Designing an antibody against a LuxR family transcriptional regulator

The target was a LuxR family transcriptional regulator with this sequence: MRRGDHAARAHDRRTGAMSAVTSAVTPREREIIGWMAQGKTAAEIGTILGISPITVNTHISNAKAKLGVFKETALVAAALRNGIIR

The starting binder was an antibody Fv: VH: EVQLVESGGGLVQPGGSLRLSCAASGFTSSIDTMHWVRQAPGKGLEWVASISLFFGFTYYADSVKGRFTISADTSKNTAYLQMNSLRAEDTAVYYCARDLYRPNSPLGSTIAYWGQGTLVTVSS VL: DIQMTQSPSSLSASVGDRVTITCRASQSIDNALAWYQQKPGKAPKLLIYSASSLQSGVPSRFSGSRSGTDFTLTISSLQPEDFATYYCQQYLDSPYTFGQGTKVEIK

Here is the predicted structure of the unmutated complex.
Amino acid sequence: MRRGDHAARAHDRRTGAMSAVTSAVTPREREIIGWMAQGKTAAEIGTILGISPITVNTHISNAKAKLGVFKETALVAAALRNGIIR
Amino acid sequence: EVQLVESGGGLVQPGGSLRLSCAASGFTSSIDTMHWVRQAPGKGLEWVASISLFFGFTYYADSVKGRFTISADTSKNTAYLQMNSLRAEDTAVYYCARDLYRPNSPLGSTIAYWGQGTLVTVSS
Amino acid sequence: DIQMTQSPSSLSASVGDRVTITCRASQSIDNALAWYQQKPGKAPKLLIYSASSLQSGVPSRFSGSRSGTDFTLTISSLQPEDFATYYCQQYLDSPYTFGQGTKVEIK
């Protein structure tokens, strides 16, 4: 059971800063999630950041794993909930 | 055509503060990222800080985290570096630098434009 | 953090020589690698981005290549104006680390 996880997440919210999950998201992952929230495709994000769409997708996959989600829409929603993006 | 002009460097005692400014002219874009990169005398380039202009996200090298603050005023095309609690090892030429998004050029986060640099000397 | 190990730290070469400078990344950075030239008293100048793409206005004697995490800047025929220090930089993710530089001296 994830009771300890629940308490840890509540503690993370009360401290208002870097949770273990939040601090694991890299600066580039944060930027990519921000552009996803603006409706950009991986190809468009790659052009903006000067990296390949394959690399963009790798960052997205890593971010999904870190936030425990399976879909890009869930990734954006989780990032908003955790204050990773606005 | 894009030009970056740094200002605000000078001599300061340890523990002191300085604010550097970087005025940009020519075409600019809200997608751009502004950077500060420093070079100690006779040494290599060290990335210091960046700000994503569109999101306002800021990033810092560990050596300056908590002491330096990067900011930007996009209405003035100007970026700033507030440097507090200065140490002798912060002595360097500070360059502002900018990537520039262009639809037909994937430069992205690659720094394409550099200012001339401004010298900061931290000495007793 | 991604470390960039640049070699050699300095070299001397004659006009017309082929010069090769290497950077090694401590982990995969795909093609997110730039090369800069810096002359004494001047700001750095972008030469190569995306590991192998030549920046506008840079002479074609400059080229970049990648093999895994090893990146190479090549000057096919060294010219007197190529006396400078060269730096690589990764821009895959922050902190955007530079190599320590390679000083190229003309004999």

The site was largely helical. Numbering runs sequentially along each chain, with binder residues marked VH or VL and unmarked residues belonging to the target. VH Ile31, VH Phe54 and VH Phe55 gathered around Trp35, while VH Phe57 and VH Tyr59 covered Pro27, Arg30 and Glu31. VH Tyr101 lay against Thr47 and Ile48, and the VL loops reached Thr26 through Arg28, Thr55 and His59.

All structures and binding effects here were computed, and only experiments could confirm them. Each candidate was built from the best design so far and compared with it.

The first candidate, VH Tyr101→Phe with VH Gly108→Glu, was predicted to impair binding severely. It yielded no reliable pose, so any explanation is an inference. VH Gly108 had sat close to Thr47 and Gly50, where a charged side chain may not have fitted, although removing the tyrosine hydroxyl could also have mattered.

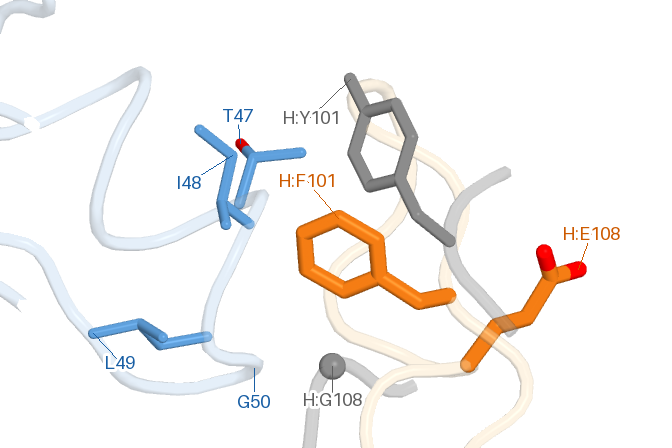
VH Tyr101→Phe and VH Gly108→Glu near Thr47, Ile48 and Gly50, with old side chains gray, new ones orange and target residues blue. Only one of the repeated predictions is pictured each time, with dashes for its possible hydrogen bonds; the text goes by what most predictions agree on, which may be fewer bonds.

VH Leu107→Arg with VL Leu92→Tyr gave a predicted gain. The VL leucine had touched His59 and made a backbone hydrogen bond to Arg28. The tyrosine covered both Thr55 and His59, its backbone now bonding to His59, and VL Tyr91 picked up Ile51. The new arginine found no steady partner, so the broader aromatic surface seemed the likelier cause. Both mutations were carried forward.

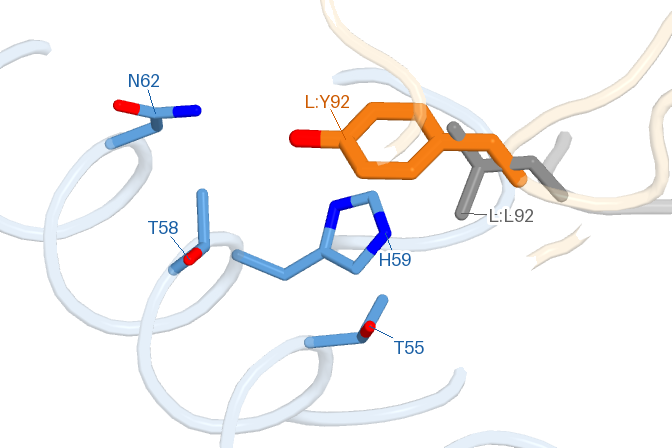
VL Leu92→Tyr beside Thr55, Thr58 and His59.

Combining VH Ala112→Val with VL Tyr92→Leu produced a predicted loss. VH position 112 had no lasting contact either way. The restored leucine bonded to Arg28 through its backbone but gave up Thr55 and His59, and VL Tyr91 lost Ile51. New VH contacts elsewhere did not compensate, which supported a role for the tyrosine ring.

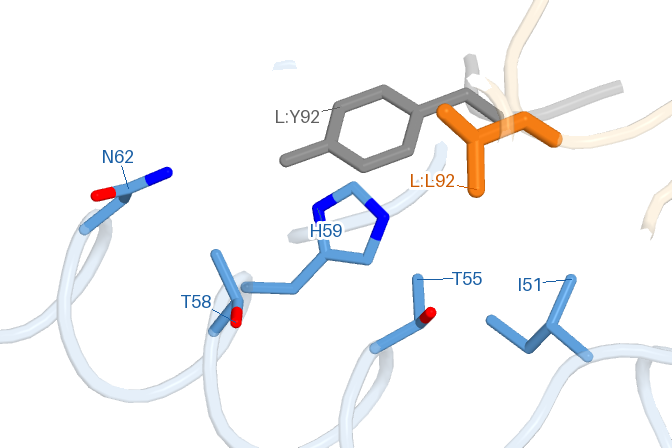
VL Tyr92→Leu with Ile51, Thr55 and His59.

A candidate carrying VH Tyr59→Gln, VH Tyr101→His and VL Tyr96→Gly was predicted to bind more weakly. Both VH replacements kept their partners, Pro27 for the glutamine and Thr47 and Ile48 for the histidine. The glycine lost the tyrosine's contact with Arg28, and VL Asp93 let go of Thr26 and Arg28, perhaps because their shared loop had loosened.

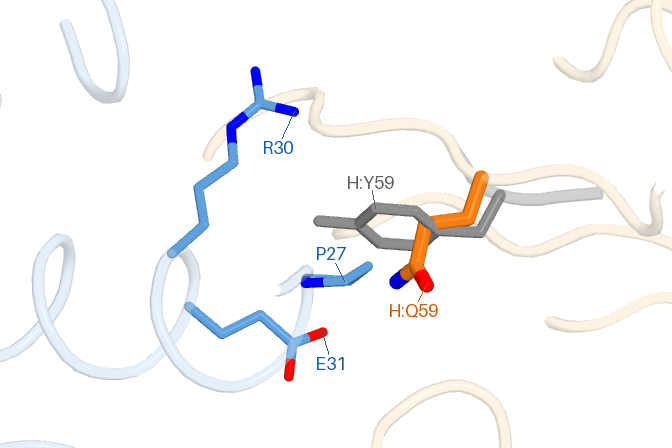
VH Tyr59→Gln near Pro27, Arg30 and Glu31.

Together, VH Phe55→Trp, VH Phe57→Asp and VH Ser109→Asp were predicted to impair binding. The tryptophan kept Gly34 and Trp35 and added Gln38. VH Asp57 formed a salt bridge with Arg30 but lost the ring's contact with Glu31, while VH Asp109 only grazed Gly50. Placing a negative charge near Glu31 and removing an aromatic face may have cost more than the salt bridge returned.

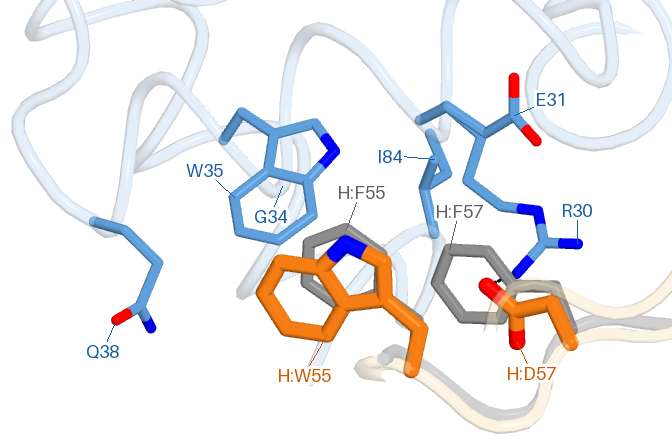
VH Phe55→Trp and VH Phe57→Asp along Arg30, Glu31, Trp35 and Gln38.

VH Gly108→Val, VL Asn31→Phe and VL Asp93→Ser brought a large predicted loss. The complex could not be modelled with confidence. VL Asp93 had hydrogen-bonded to Thr26 and the Arg28 backbone, which a shorter, neutral serine might not manage. The other mutations added bulk near Gly50 and Thr55, so the blame could not be assigned.

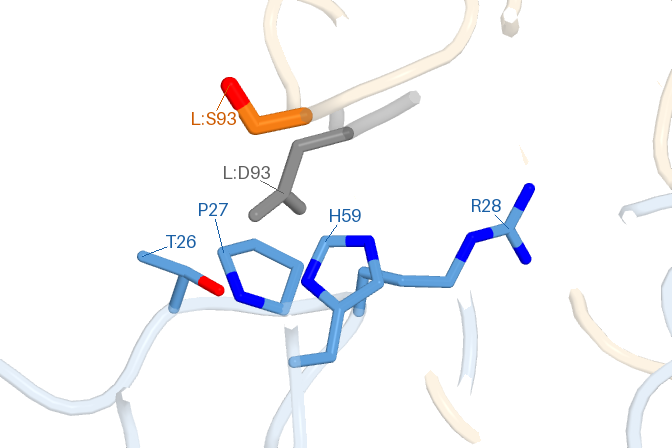
VL Asp93→Ser, overlaid on the earlier design's pose, near Thr26, Pro27 and Arg28.

With VH Phe55→Tyr and VH Gly108→His, the antibody was predicted to bind more weakly. The contacts did not explain this. The tyrosine kept the packing on Gly34 and Trp35 and added hydrogen bonds to Gln38 and the Gly34 backbone, while the histidine reached Thr47. Every replacement of VH Gly108 had now accompanied a loss, suggesting that the loop needed glycine's small size or flexibility.

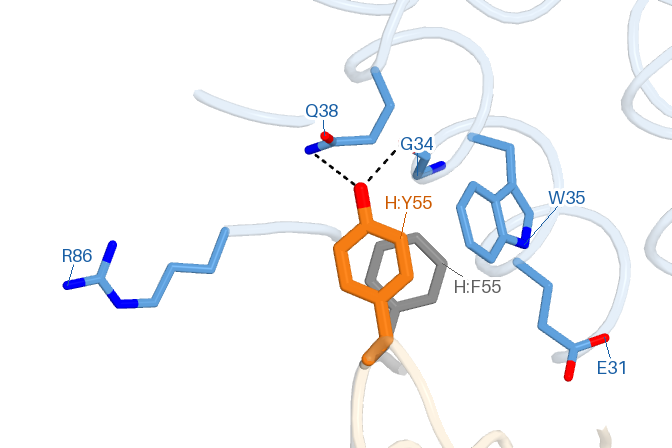
VH Phe55→Tyr beside Gly34, Trp35 and Gln38.

The pair VL Asp30→Phe and VL Asn31→Asp was predicted to improve binding. VL Asp30 had hydrogen-bonded to Thr55 and Thr58, whereas phenylalanine lay across both and extended to Ile54. Threonine carries a methyl group as well as a hydroxyl, so this helical face could plausibly favor a nonpolar ring. VL Asp31 only brushed Ser52 and Thr55, and VL Tyr91 gained a hydrogen bond to the Gly50 backbone. Both mutations joined the best design so far.

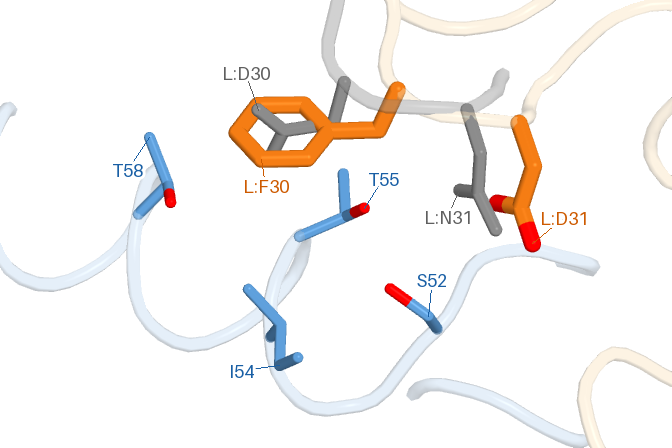
VL Asp30→Phe and VL Asn31→Asp with Ser52, Ile54, Thr55 and Thr58.

Next came VH Phe55→Ser, VH Phe57→Asp and VH Tyr59→Trp, a combination predicted to bind far more weakly. No dependable pose emerged. The original rings had covered a stretch from Pro27 to Gln38, and exchanging the phenylalanines for small polar residues probably stripped away much of that packing.

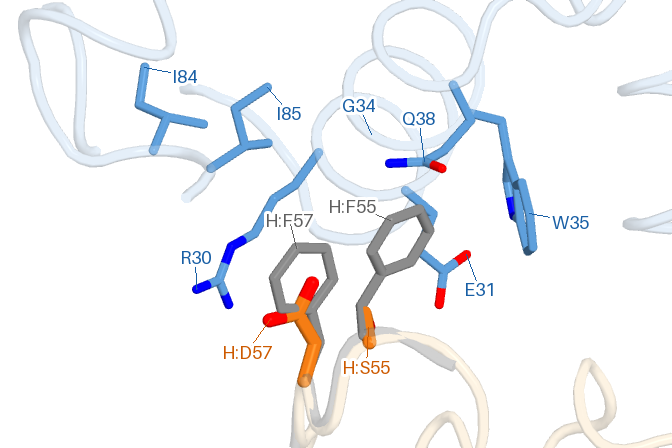
VH Phe55→Ser and VH Phe57→Asp, overlaid on the earlier design's pose, near Arg30, Glu31 and Trp35.

VH Arg107→Leu, VH Ser109→Asn and VL Phe30→Asp led to a predicted loss. By this stage VH Arg107 had settled against Gly50, Ile51 and Ser52, and leucine held none of them. The asparagine kept Leu49 but lacked the serine's hydrogen bonds to the backbone of Thr47 and Ile48. The aspartate recovered its bonds to Thr55 and Thr58 while losing Ile54. Any of these changes could have contributed.

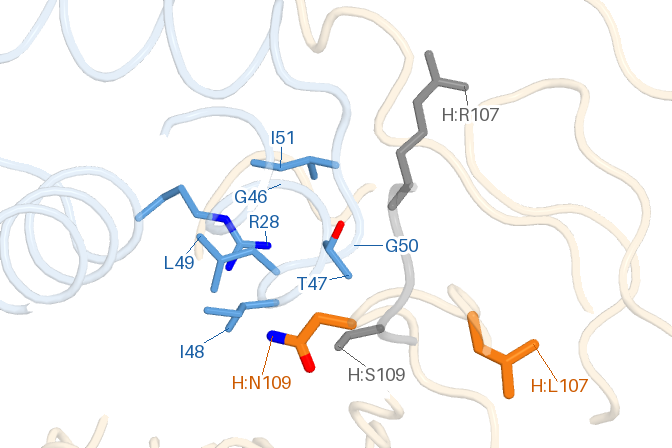
VH Ser109→Asn and VH Arg107→Leu along Thr47 through Ile51.

For VH Ile31→Leu with VL Tyr96→Ser, the predicted loss was large. The binder's placement was too uncertain to read new contacts. The isoleucine had rested on Trp35 and Ile48, and the tyrosine had lightly touched Arg28 and Glu31. Since glycine at VL position 96 had also accompanied a loss, that ring may have supported its loop, though leucine's different branching remained a possible cause.

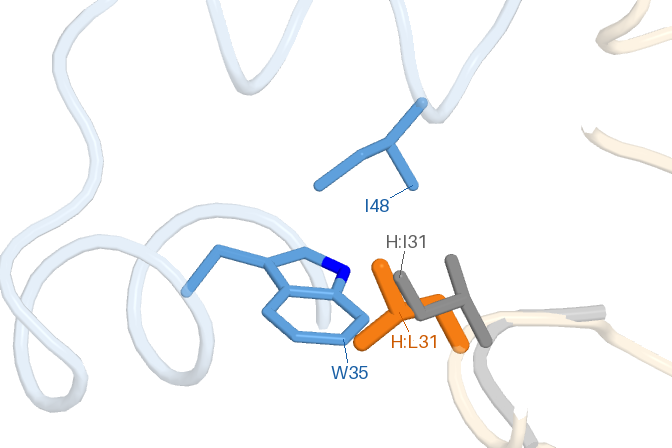
VH Ile31→Leu beside Trp35 and Ile48.

The candidate with VH Ser30→Asn, VH Phe54→Tyr and VH Phe57→Trp was predicted to bind more tightly. The tyrosine preserved the packing on Trp35 and Gln38 and added a hydrogen bond to Gln38. The larger tryptophan ring still covered Arg30 and Glu31 and also reached Ile85. VH position 30 made no steady contact before or after, so the gain probably came from one or both rings. All three mutations were kept.

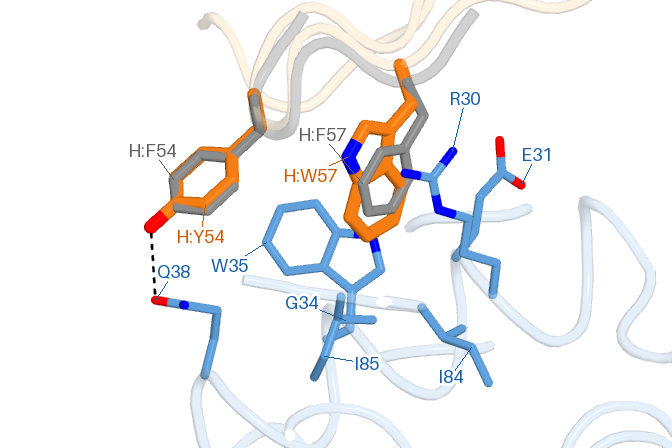
VH Phe57→Trp and VH Phe54→Tyr with Arg30, Glu31, Trp35, Gln38 and Ile85.

Introducing VH Asn104→Pro, VH Ser105→Arg and VL Ser94→Thr was predicted to impair binding greatly. The threonine still met Pro27, and VL Asp31 gained hydrogen bonds to Ser52 and Thr55. However, VH positions 105 and 109 lost their backbone bonds to Thr47, and VH Arg107 slipped off Ile51 and Ser52. The proline, though without a steady contact itself, or the arginine beside it may have reshaped the third VH binding loop, CDR-H3.

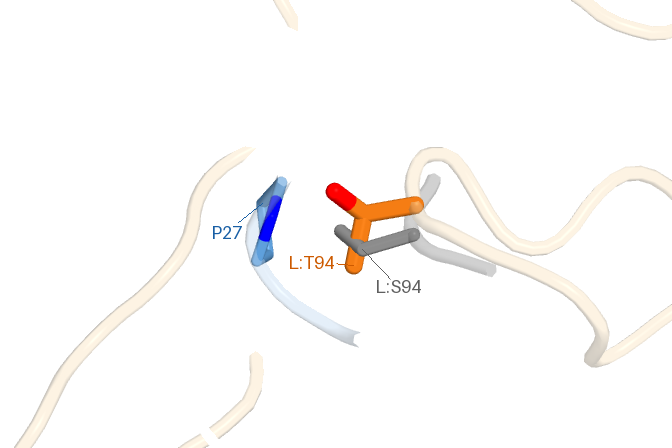
VL Ser94→Thr beside Pro27.

VH Ala112→Glu with VL Phe30→His gave a predicted loss. The more polar histidine stayed on Thr55 and Thr58 and hydrogen-bonded to Thr55, but like aspartate it missed Ile54. The glutamate had no stable target contact, yet VH Ser105 lost Thr47 and VH Arg107 lost Ile51 and Ser52, so an indirect effect on CDR-H3 was also possible.

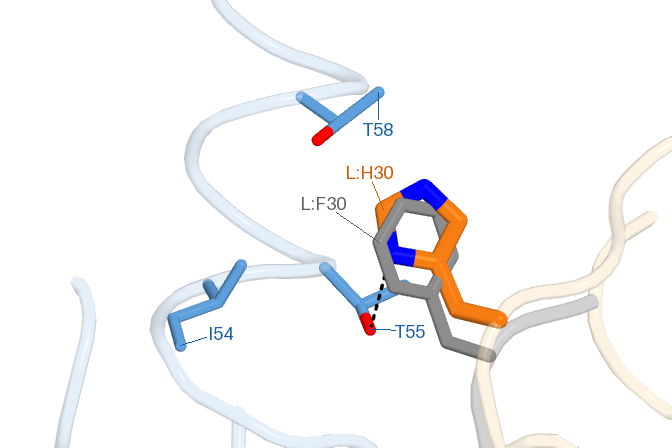
VL Phe30→His with Ile54, Thr55 and Thr58.

A candidate combining VH Asn104→Pro, VH Pro106→Lys and VL Ser94→Thr was predicted to bind more weakly. Neither new VH residue engaged the target steadily, whereas VH Pro106 had grazed Thr47, and the threonine only skimmed Pro27. VH Ser105 lost its bond to Thr47 and VH Arg107 lost Ser52. Extra hydrogen bonds from VL Asp31 again seemed unable to offset a disturbed CDR-H3.

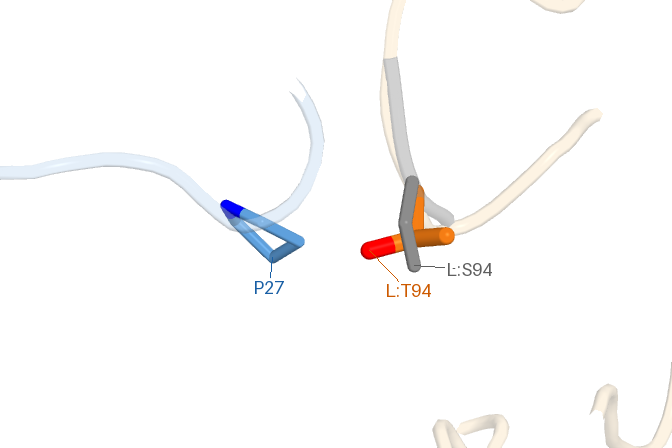
VL Ser94→Thr and the target's Pro27.

With VH Arg102→Tyr, VL Tyr91→Phe and VL Tyr92→Arg came a large predicted loss. No trustworthy pose was found, leaving only the old contacts as a guide. VH Arg102 had merely brushed Thr47. Both VL tyrosines had bonded to Arg28 through their backbones, with VL Tyr91 resting on Gly50 and Ile51 and VL Tyr92 on Thr55 and His59. Replacing the latter ring with a positive charge near Arg28 may have been costly, although the other mutations could not be ruled out.

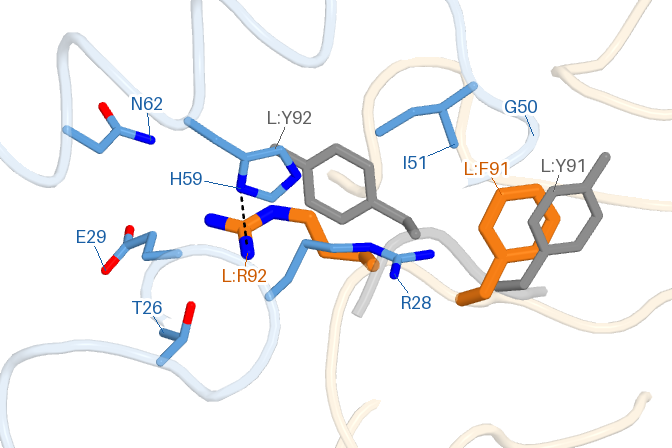
VL Tyr92→Arg and VL Tyr91→Phe near Arg28, Gly50, Ile51 and His59.

The best design overall therefore carried VH Ser30→Asn, VH Phe54→Tyr, VH Phe57→Trp, VH Leu107→Arg, VL Asp30→Phe, VL Asn31→Asp and VL Leu92→Tyr. It was predicted to bind far more tightly than the start, with moderate confidence in the modelled interface.

Its sequence was: VH: EVQLVESGGGLVQPGGSLRLSCAASGFTSNIDTMHWVRQAPGKGLEWVASISLYFGWTYYADSVKGRFTISADTSKNTAYLQMNSLRAEDTAVYYCARDLYRPNSPRGSTIAYWGQGTLVTVSS VL: DIQMTQSPSSLSASVGDRVTITCRASQSIFDALAWYQQKPGKAPKLLIYSASSLQSGVPSRFSGSRSGTDFTLTISSLQPEDFATYYCQQYYDSPYTFGQGTKVEIK

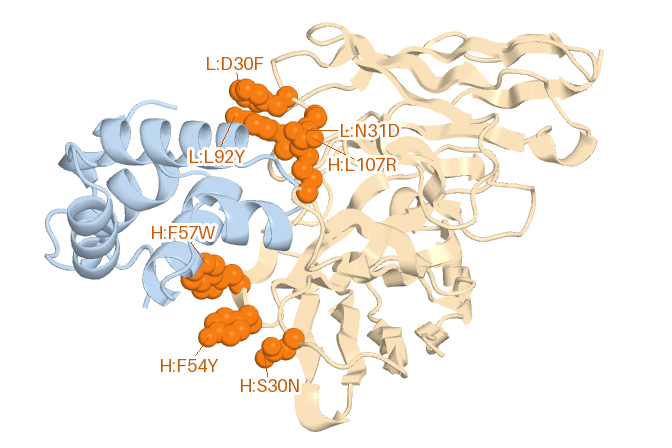
The final complex, with the target pale blue, the binder pale orange and side chains that differ from the start as orange spheres.

Because mutations always came in groups, the preferences at single positions remain inferences. Above all, the predictions favored aromatic rings against the target's helices: VH Tyr54 and VH Phe55 at Trp35 and Gln38, VH Trp57 across Arg30 and Glu31 and out to Ile85, VL Phe30 on Ile54, Thr55 and Thr58, and VL Tyr92 on Thr55 and His59. They also favored retaining VH Ile31, VH Tyr59, VH Tyr101, VL Tyr91 and VL Tyr96.

The favored polar contacts ran from VL Asp93 to Thr26 and Arg28, and from the small residues VH Ser105, VH Gly108 and VH Ser109 to the region of Thr47 and Ile48, with the long side chain of VH Arg107 lying along Gly50 through Ser52. The predictions went against candidates that traded interface rings for small or polar side chains, gave VH position 108 a side chain, or put proline at VH position 104, even when new hydrogen bonds or a salt bridge came with them.